User: The target is YbeU, an uncharacterized Escherichia coli protein: MNKEEQYLLFALSAPMEILNQGCKPAHDSPKMYTGIKEFELSSSWGINNRDDLIQTIYQMTDDGHANDLAGLYLTWHRSSPEEWKALIAGGSERGLIYTQFVAQTAMCCGEGGIKAWDYVRMGFLSRVGVLNKWLTEEESLWLQSRVYVRAHHYYHSWMHYFSAYSLGRLYWQSSQCEDNTSLREALTLYKYDSAGSRMFEELAAGSDRFYATLPWQPLTVQSECPVTLKDVSDL

The starting binder is a nanobody: QLQLVESGGGLVQAGGSMRLSCAASGSFFSPNMGWHRQAPGKQRELVAAITVLQDYYDDSVKGRFTISRDNTKNTVYLQMNSLKVEDTAVYYCARVDVLTLEASYWGQGTQVTVSS

In silico complex, binder last:
Amino acid sequence: MNKEEQYLLFALSAPMEILNQGCKPAHDSPKMYTGIKEFELSSSWGINNRDDLIQTIYQMTDDGHANDLAGLYLTWHRSSPEEWKALIAGGSERGLIYTQFVAQTAMCCGEGGIKAWDYVRMGFLSRVGVLNKWLTEEESLWLQSRVYVRAHHYYHSWMHYFSAYSLGRLYWQSSQCEDNTSLREALTLYKYDSAGSRMFEELAAGSDRFYATLPWQPLTVQSECPVTLKDVSDL
Amino acid sequence: QLQLVESGGGLVQAGGSMRLSCAASGSFFSPNMGWHRQAPGKQRELVAAITVLQDYYDDSVKGRFTISRDNTKNTVYLQMNSLKVEDTAVYYCARVDVLTLEASYWGQGTQVTVSS
């Protein structure tokens, strides 16, 4: 895989690369960061070793956080407004906050919904897996290529993909809300988000416009799954 | 890594009560969770679910069982009252589809035994 295509793969995780504090990003590095020898994954992710890492990446493909809303995004795109209203009519106040979030974001996300949230995180794990010496560069590039193909199925531009990530981030942040007031605030689209603003500024203009110049195009090289990964991914 | 860990099972006399807990580990969460059970020699069946659309209860447990959640502890509960011998099963916590209620990920299960 040539360097230009490797940079397309590394861009899948750009939102997390930019937003993680205390790390020195390297947008052209398979390891994501410089100046550190490892990224700690046990406390936030429950990942302690290579097998945990690989299983987490494969599970997130179809059973990540985006799966919680996937059926609703698909239904919104394929229903009349009256069919949608009927579907949500019996819901609780808390449920209505989530289904309103879906309805308000469905045009932005498309039928893929917030899958980009999981895809960015899978890209992140694939690159820091190299940093932690749990993955070879070949294994990491293949895992990222697997995500890249899926991202192109659901999204039609880098900005579409990054916007869907940003909405998935709001959904993820809402997970700890106990009451409906705080849940509604967490899922409010008008609230200023300094982290999100900084992320989009960096994607548009940062690193000498590196991300802004990347094409949204299919990979030209079809790689095979490394033999060291085949037995985990046969689902 | 997503893990679901059930607890609270055990032995109880008919007419008694028990509360099952399901804690998620890692950065897992889902508003769409359910409890299934599998009696010896039977298929696993959905007992109750809590989703963004509405709650579900199987007719055999309606009025006796209550599903609930504590988002700050990332935990889902099944309160089981007026237990019957027929409720004897392994109980599984699961992530469920919001529309079909099909489970996509399971815990290890906890045994509930109701004696006469």

Where does it sit?

Expert: On a mostly helical surface. The target's acidic Asp63 and Asp68 meet polar residues in the binder's CDR1 and CDR3 loops, while its Leu72 and Leu87 meet hydrophobic residues in CDR2 and CDR3. Numbering is sequential along each chain, not by an antibody scheme. All structures and effects on binding here are computed, not measured.

User: With R95Y, does the binder become less sticky toward the target?

Expert: Probably, according to the prediction, so the starting design stays. In CDR3, Arg95 forms a salt bridge with target Asp68 and hydrogen bonds to the backbone of target Asp63 and Gly64. Tyrosine finds no lasting contact, suggesting that a long, positive side chain suits this acidic patch better.

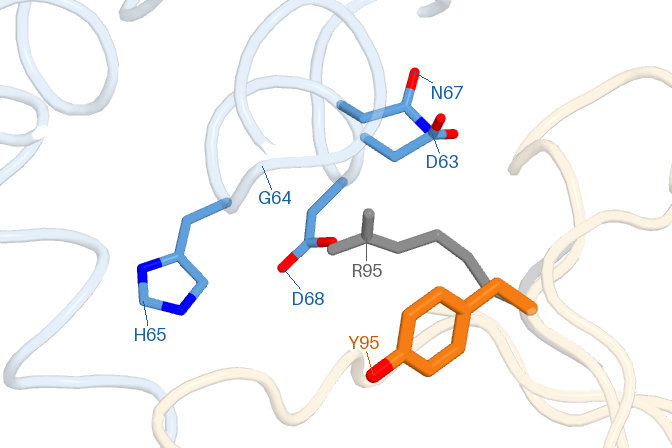
R95Y, with the old side chain gray, the new one orange, and target residues including Asp63, Gly64 and Asp68 blue. Dashes in these pictures mark polar contacts in a single prediction; some don't hold up in repeat predictions, and the text doesn't count them.

User: Should S27L be considered a downgrade from the best design so far?

Expert: No, it is predicted to be a lateral move, and it is not kept. In CDR1, Ser27 hydrogen bonds to target Arg121, whereas leucine rests against target Met60. Both keep a backbone bond to target His65. The hydrophobic gain may offset the polar loss.

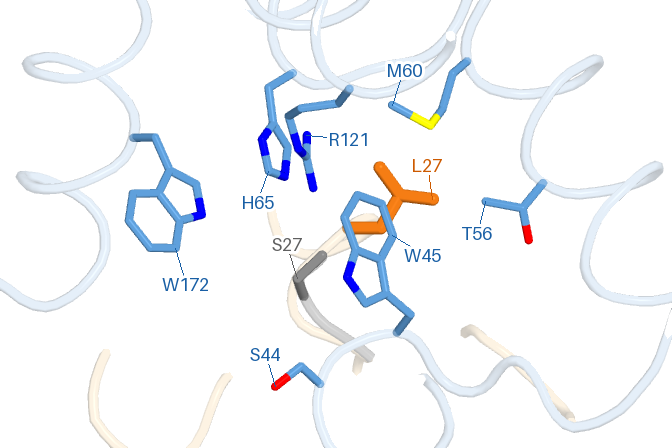
S27L among target Met60, His65 and Arg121.

User: Would F28Y/V98D/S104K be expected to raise or lower binding?

Expert: Neither; predicted binding is about the same, so the starting design remains. Binder Tyr28 adds a hydrogen bond to target Asp68. Binder Asp98 replaces valine's packing against target Leu72 with bonds to the backbone there, and binder Lys104 turns a hydrogen bond with target Asp63 into a salt bridge. However, the binder shifts and loses other contacts, which may cancel these gains.

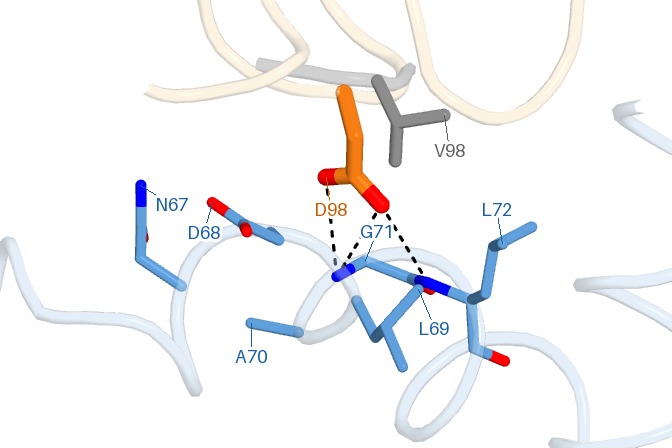
V98D beside target Asp68, Gly71 and Leu72.

User: Does F28L/Q54N/D97E make it bind better?

Expert: Yes, predicted binding rises greatly, making this the best design so far. Binder Phe28 only grazes target His65, while Leu28 lies against target Gln59. In CDR2, Gln54 skims target Gly90, while the shorter Asn54 hydrogen bonds to the backbone of target Ser92. Binder Glu97 just brushes target Gly71, where aspartate has no stable partner. The binder also repositions, and no single substitution can take the credit.

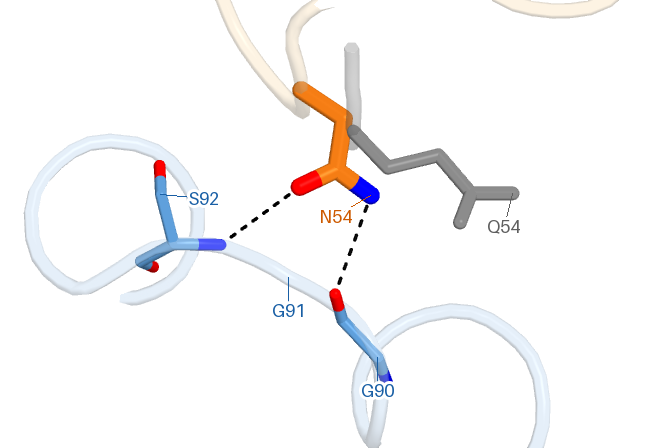
Q54N beside target Gly90, Gly91 and Ser92.

User: With L28F/P31L/E97D on top of that, is the binder less sticky?

Expert: No, it is predicted to be stickier, and this variant is carried forward. In CDR1, Pro31 rests against target Asp68. Leu31 bonds to that aspartate through its backbone and reaches target Tyr171 and Ser175. Proline lacks a backbone NH, so replacing it plausibly helps, though it is not changed alone here. The other substitutions restore starting residues: Phe28 retains the contact with target Gln59, and Asp97 has no persistent partner.

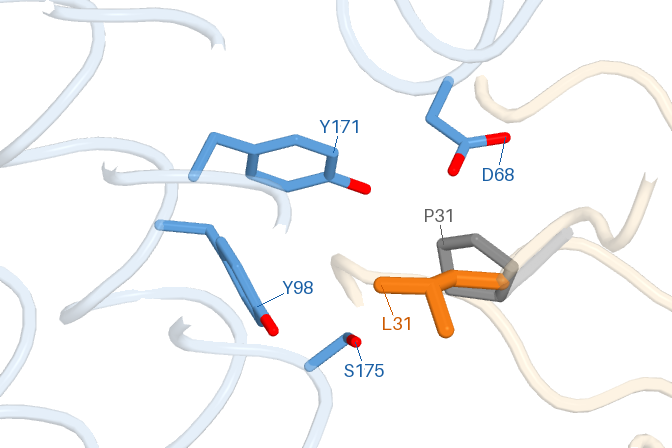
P31L with target Asp68, Tyr98, Tyr171 and Ser175.

User: Is F28T/N32Q/N54Y a downgrade?

Expert: Yes, a predicted downgrade, so it is dropped. Binder Thr28 leaves target Gln59 for Trp45, Thr56 and Met60. Binder Gln32 bonds to the side chain of target Asp68 instead of its backbone, and binder Tyr54 loses asparagine's bonds to the target's Gly90 to Ser92 stretch. The whole binder shifts too, so the cause is hard to separate.

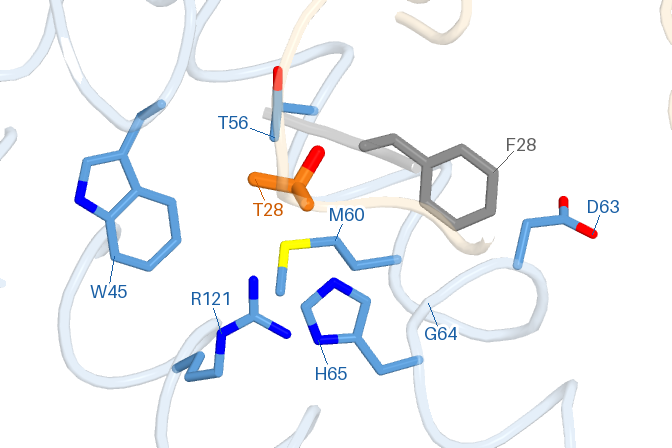
F28T among target Trp45, Thr56 and Met60.

User: Would N54G raise or lower binding relative to the best design so far?

Expert: Neither; modelled binding hardly changes, and Asn54 stays. Glycine gives up the hydrogen bonds to the backbone of target Gly90 and Ser92. Either they contribute little, or new contacts compensate, such as binder Leu99 against target Leu72. This cautions against crediting the earlier large gain to Asn54 alone.

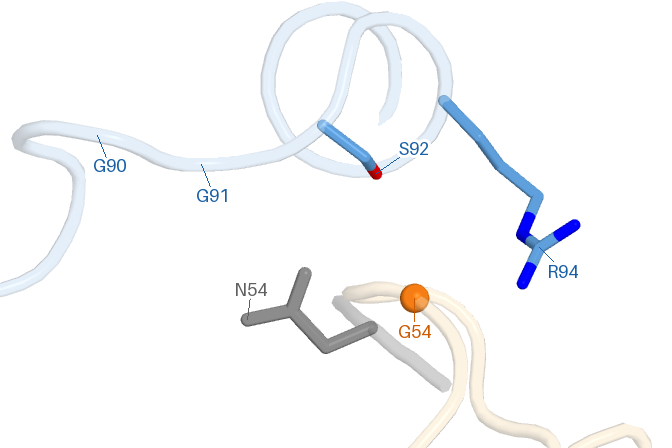
N54G near target Gly90, Ser92 and Arg94.

User: Does D55Q improve binding?

Expert: No, predicted binding is slightly weaker, so Asp55 stays. This CDR2 aspartate forms a salt bridge with target Arg94, while neutral glutamine holds no consistent contact. Losing the charge pair is the likely cost.

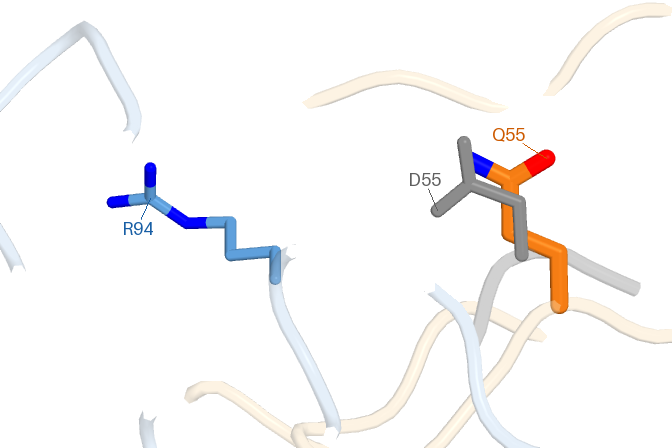
D55Q with target Arg94.

User: Does N54H/L99Q/Y105R make the binder less sticky?

Expert: Yes, far less sticky in the prediction, and it is set aside. Binder His54 loses asparagine's hydrogen bonds. In CDR3, Leu99 nestles against target Gly71 and Leu87, whereas glutamine bonds to the target's Gly71 backbone and Thr75. Binder Arg105 still touches target Asp63 but loses tyrosine's hydrogen bond without forming a salt bridge. Putting a polar group on a hydrophobic patch may hurt, but any of the three could contribute.

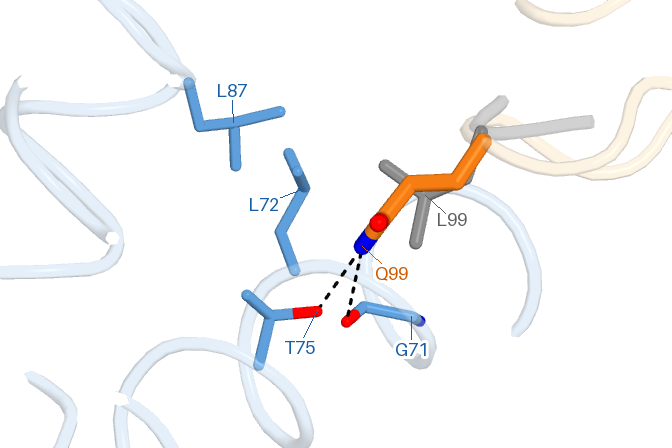
L99Q among target Gly71, Leu72, Thr75 and Leu87.

User: Should S30R count as a downgrade?

Expert: No, the prediction is essentially level, and Ser30 is retained. This CDR1 serine hydrogen bonds to target Asp68. Arginine instead lies along that residue and bonds to the backbone of target Asp63 and Gly64. Meanwhile, binder Phe28, Phe29 and Arg95 lose some packing, so the exchange may simply break even.

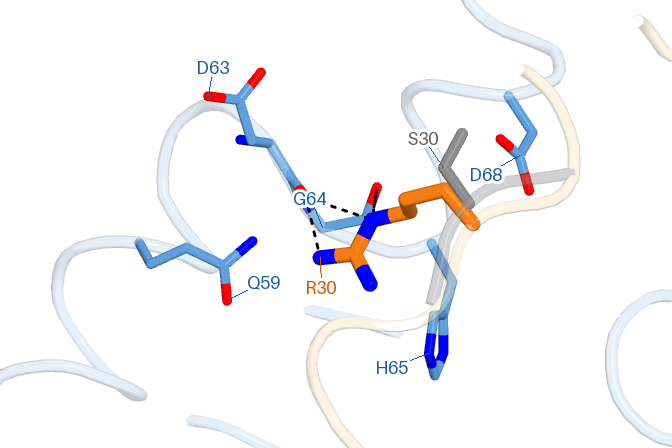
S30R near target Asp63, Gly64, His65 and Asp68.

User: Would S30D/N32Y/T51A raise or lower binding?

Expert: Lower it sharply, by prediction, so it is discarded. Binder Ser30 and Asn32 both hydrogen bond to target Asp68, and the backbone of binder Thr51 bonds to target Arg94. The variant cannot be placed reliably on the target, so its contacts are unknown. Charge repulsion from the new aspartate or crowding by tyrosine is possible, but conjectural.

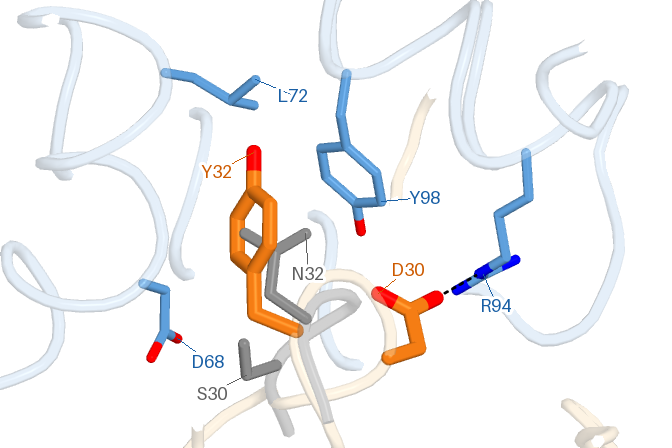
S30D and N32Y, with the old binder laid onto the new pose, near target Asp68, Leu72, Arg94 and Tyr98.

User: Does F28G make it bind better?

Expert: No, it is predicted to bind worse, and Phe28 stays. The CDR1 ring leans on target Gln59, while glycine offers no replacement contact. That packing also disappears in the neutral N54G and S30R variants, so added loop flexibility may be part of the cost.

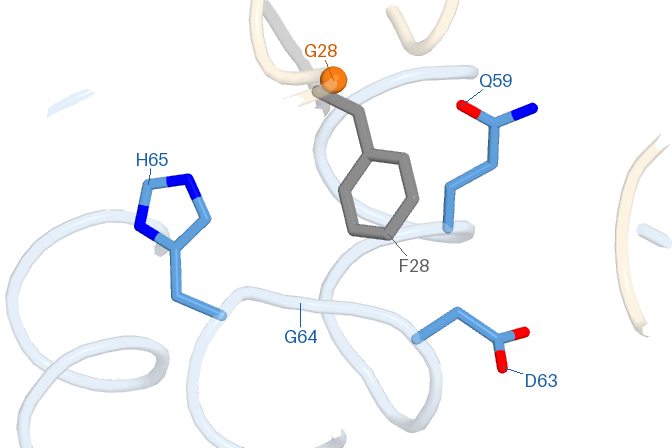
F28G near target Gln59, Asp63 and His65.

User: With D55Y, is the binder less sticky?

Expert: Yes, it is modelled as less sticky, so the substitution is not adopted. Tyrosine settles against target Ser92 but forfeits the salt bridge to target Arg94. Together with D55Q, this suggests that negative charge serves the position better than a neutral group or extra bulk.

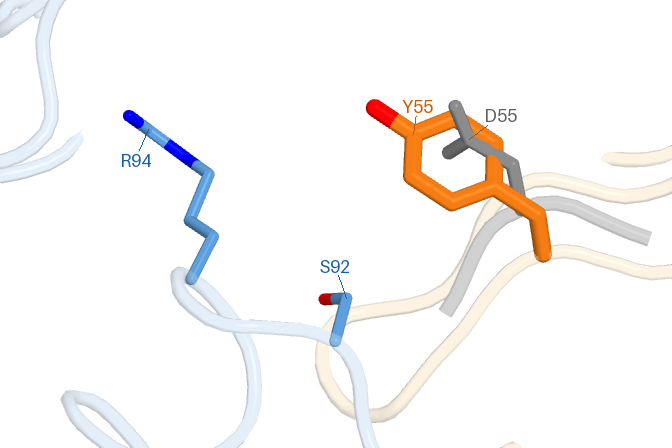
D55Y with target Ser92 and Arg94.

User: Is S30Y/L31K/D55W a step down from the best design so far?

Expert: Yes, a large predicted step down, and it is dropped. Binder Tyr30 trades serine's bond to target Asp68 for one to the backbone of target Asp63. Binder Lys31 keeps leucine's contacts and adds packing against target Asp68 and Tyr98. Binder Trp55 touches target Ser92 but loses the salt bridge. That loss fits the other results at position 55, though it may not explain the whole drop.

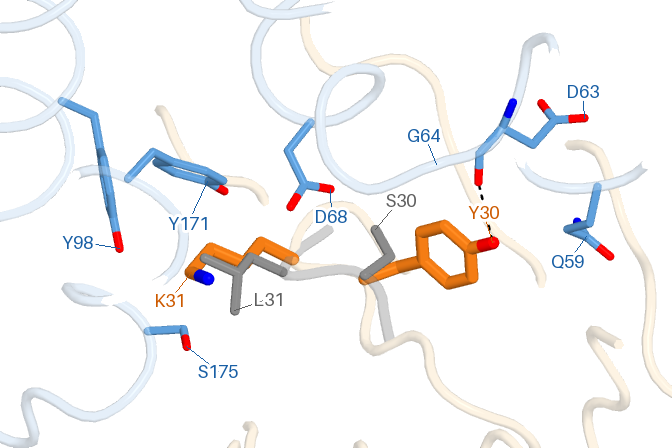
L31K and S30Y among target Asp63, Asp68, Tyr98 and Tyr171.

User: Which way would G26V/V98Y/Y105A move binding?

Expert: Far down, in the prediction, so none is kept. Binder Val26 reaches target Gln59, where glycine has no regular contact. Binder Tyr98 engages target Gly71, Leu72 and Thr75, where valine only skims the surface. Binder Ala105, however, loses tyrosine's hydrogen bond and packing with target Asp63. That loss or poorly accommodated bulk could be responsible.

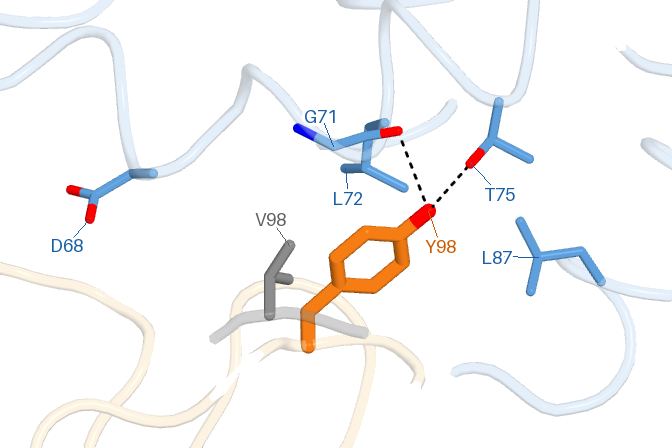
V98Y beside target Gly71, Leu72 and Thr75.

User: Does L31K/T51Q/R95K give better binding?

Expert: No, computed binding is worse, and the best design so far stands. Binder Lys31 adds a hydrogen bond to target Ser175, and binder Gln51 preserves the backbone bond to target Arg94. Binder Lys95 still bonds to the backbone of target Asp63 but loses arginine's packing against it and target Asn67. Charge alone may be insufficient at 95, although this variant does not isolate that.

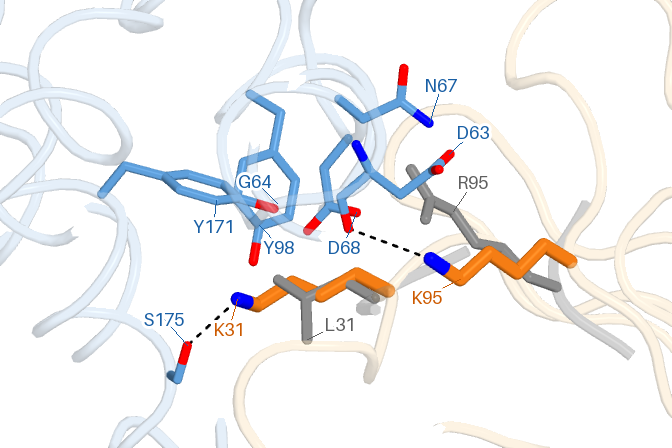
L31K and R95K with target Asp63, Asn67, Asp68 and Ser175.

User: With L31Q, does the binder become less sticky?

Expert: No, it is predicted to be slightly stickier and becomes the best design so far. Glutamine keeps the backbone bond to target Asp68 and the contact with target Ser175. Where leucine simply rests against target Tyr171, the amide hydrogen bonds to both it and target Tyr98. Pairing with those hydroxyls may explain the small gain, along with new packing by binder Val52 and Leu53.

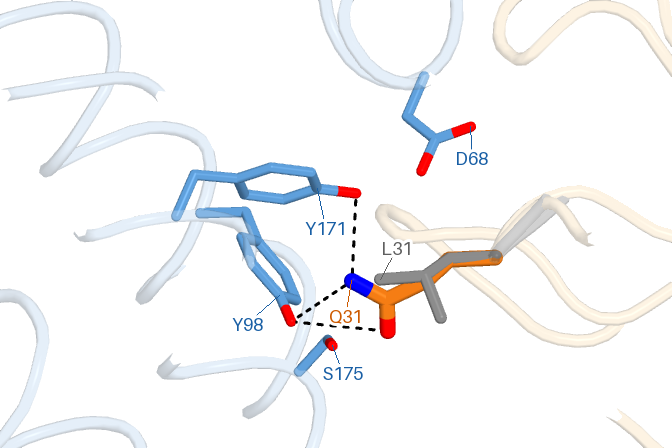
L31Q with target Asp68, Tyr98, Tyr171 and Ser175.

User: Which design comes out best overall?

Expert: The one that differs from the start by P31Q/Q54N: QLQLVESGGGLVQAGGSMRLSCAASGSFFSQNMGWHRQAPGKQRELVAAITVLNDYYDDSVKGRFTISRDNTKNTVYLQMNSLKVEDTAVYYCARVDVLTLEASYWGQGTQVTVSS

It is predicted to bind far better than the starting design, and its interface is modelled with confidence.

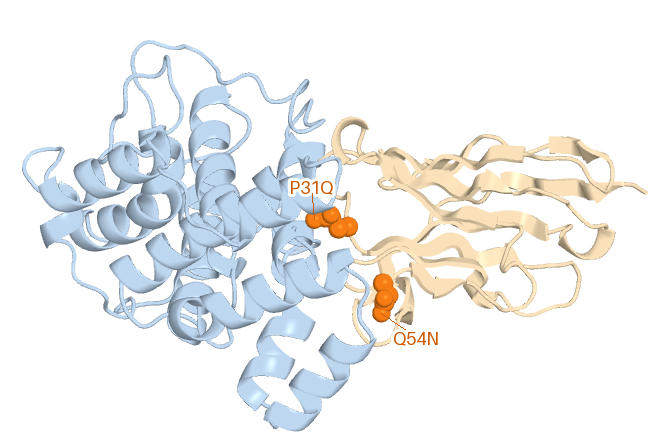
The final complex, with the target pale blue, the binder pale orange and the P31Q/Q54N side chains as orange spheres.

User: What does this target want from a binder?

Expert: The predictions favor hydrogen bond donors around target Asp63 and Asp68, supplied by binder Ser30, Asn32, Arg95, Tyr105 and the backbone at 31. Glutamine at 31 has a small edge over leucine beside the target's tyrosines. They also favor a substantial side chain at binder position 28 and a negative charge at 55, facing target Arg94. Hydrophobic binder residues Val52, Leu53, Val98 and Leu99 cover target Leu69, Leu72 and Leu87, though their individual worth is untested. Binder position 54 accepts asparagine or glycine.

The predictions argue against glycine at 28, removing the charge at 55 and probably tyrosine at 95. Replacing binder Asn32, Leu99 or Tyr105, or placing lysine at 31 or a ring at 54, also looks risky, but that evidence comes only from combined substitutions. Larger side chains often gain local contacts while others vanish elsewhere, so the predictions favor preserving the fit of all three loops together.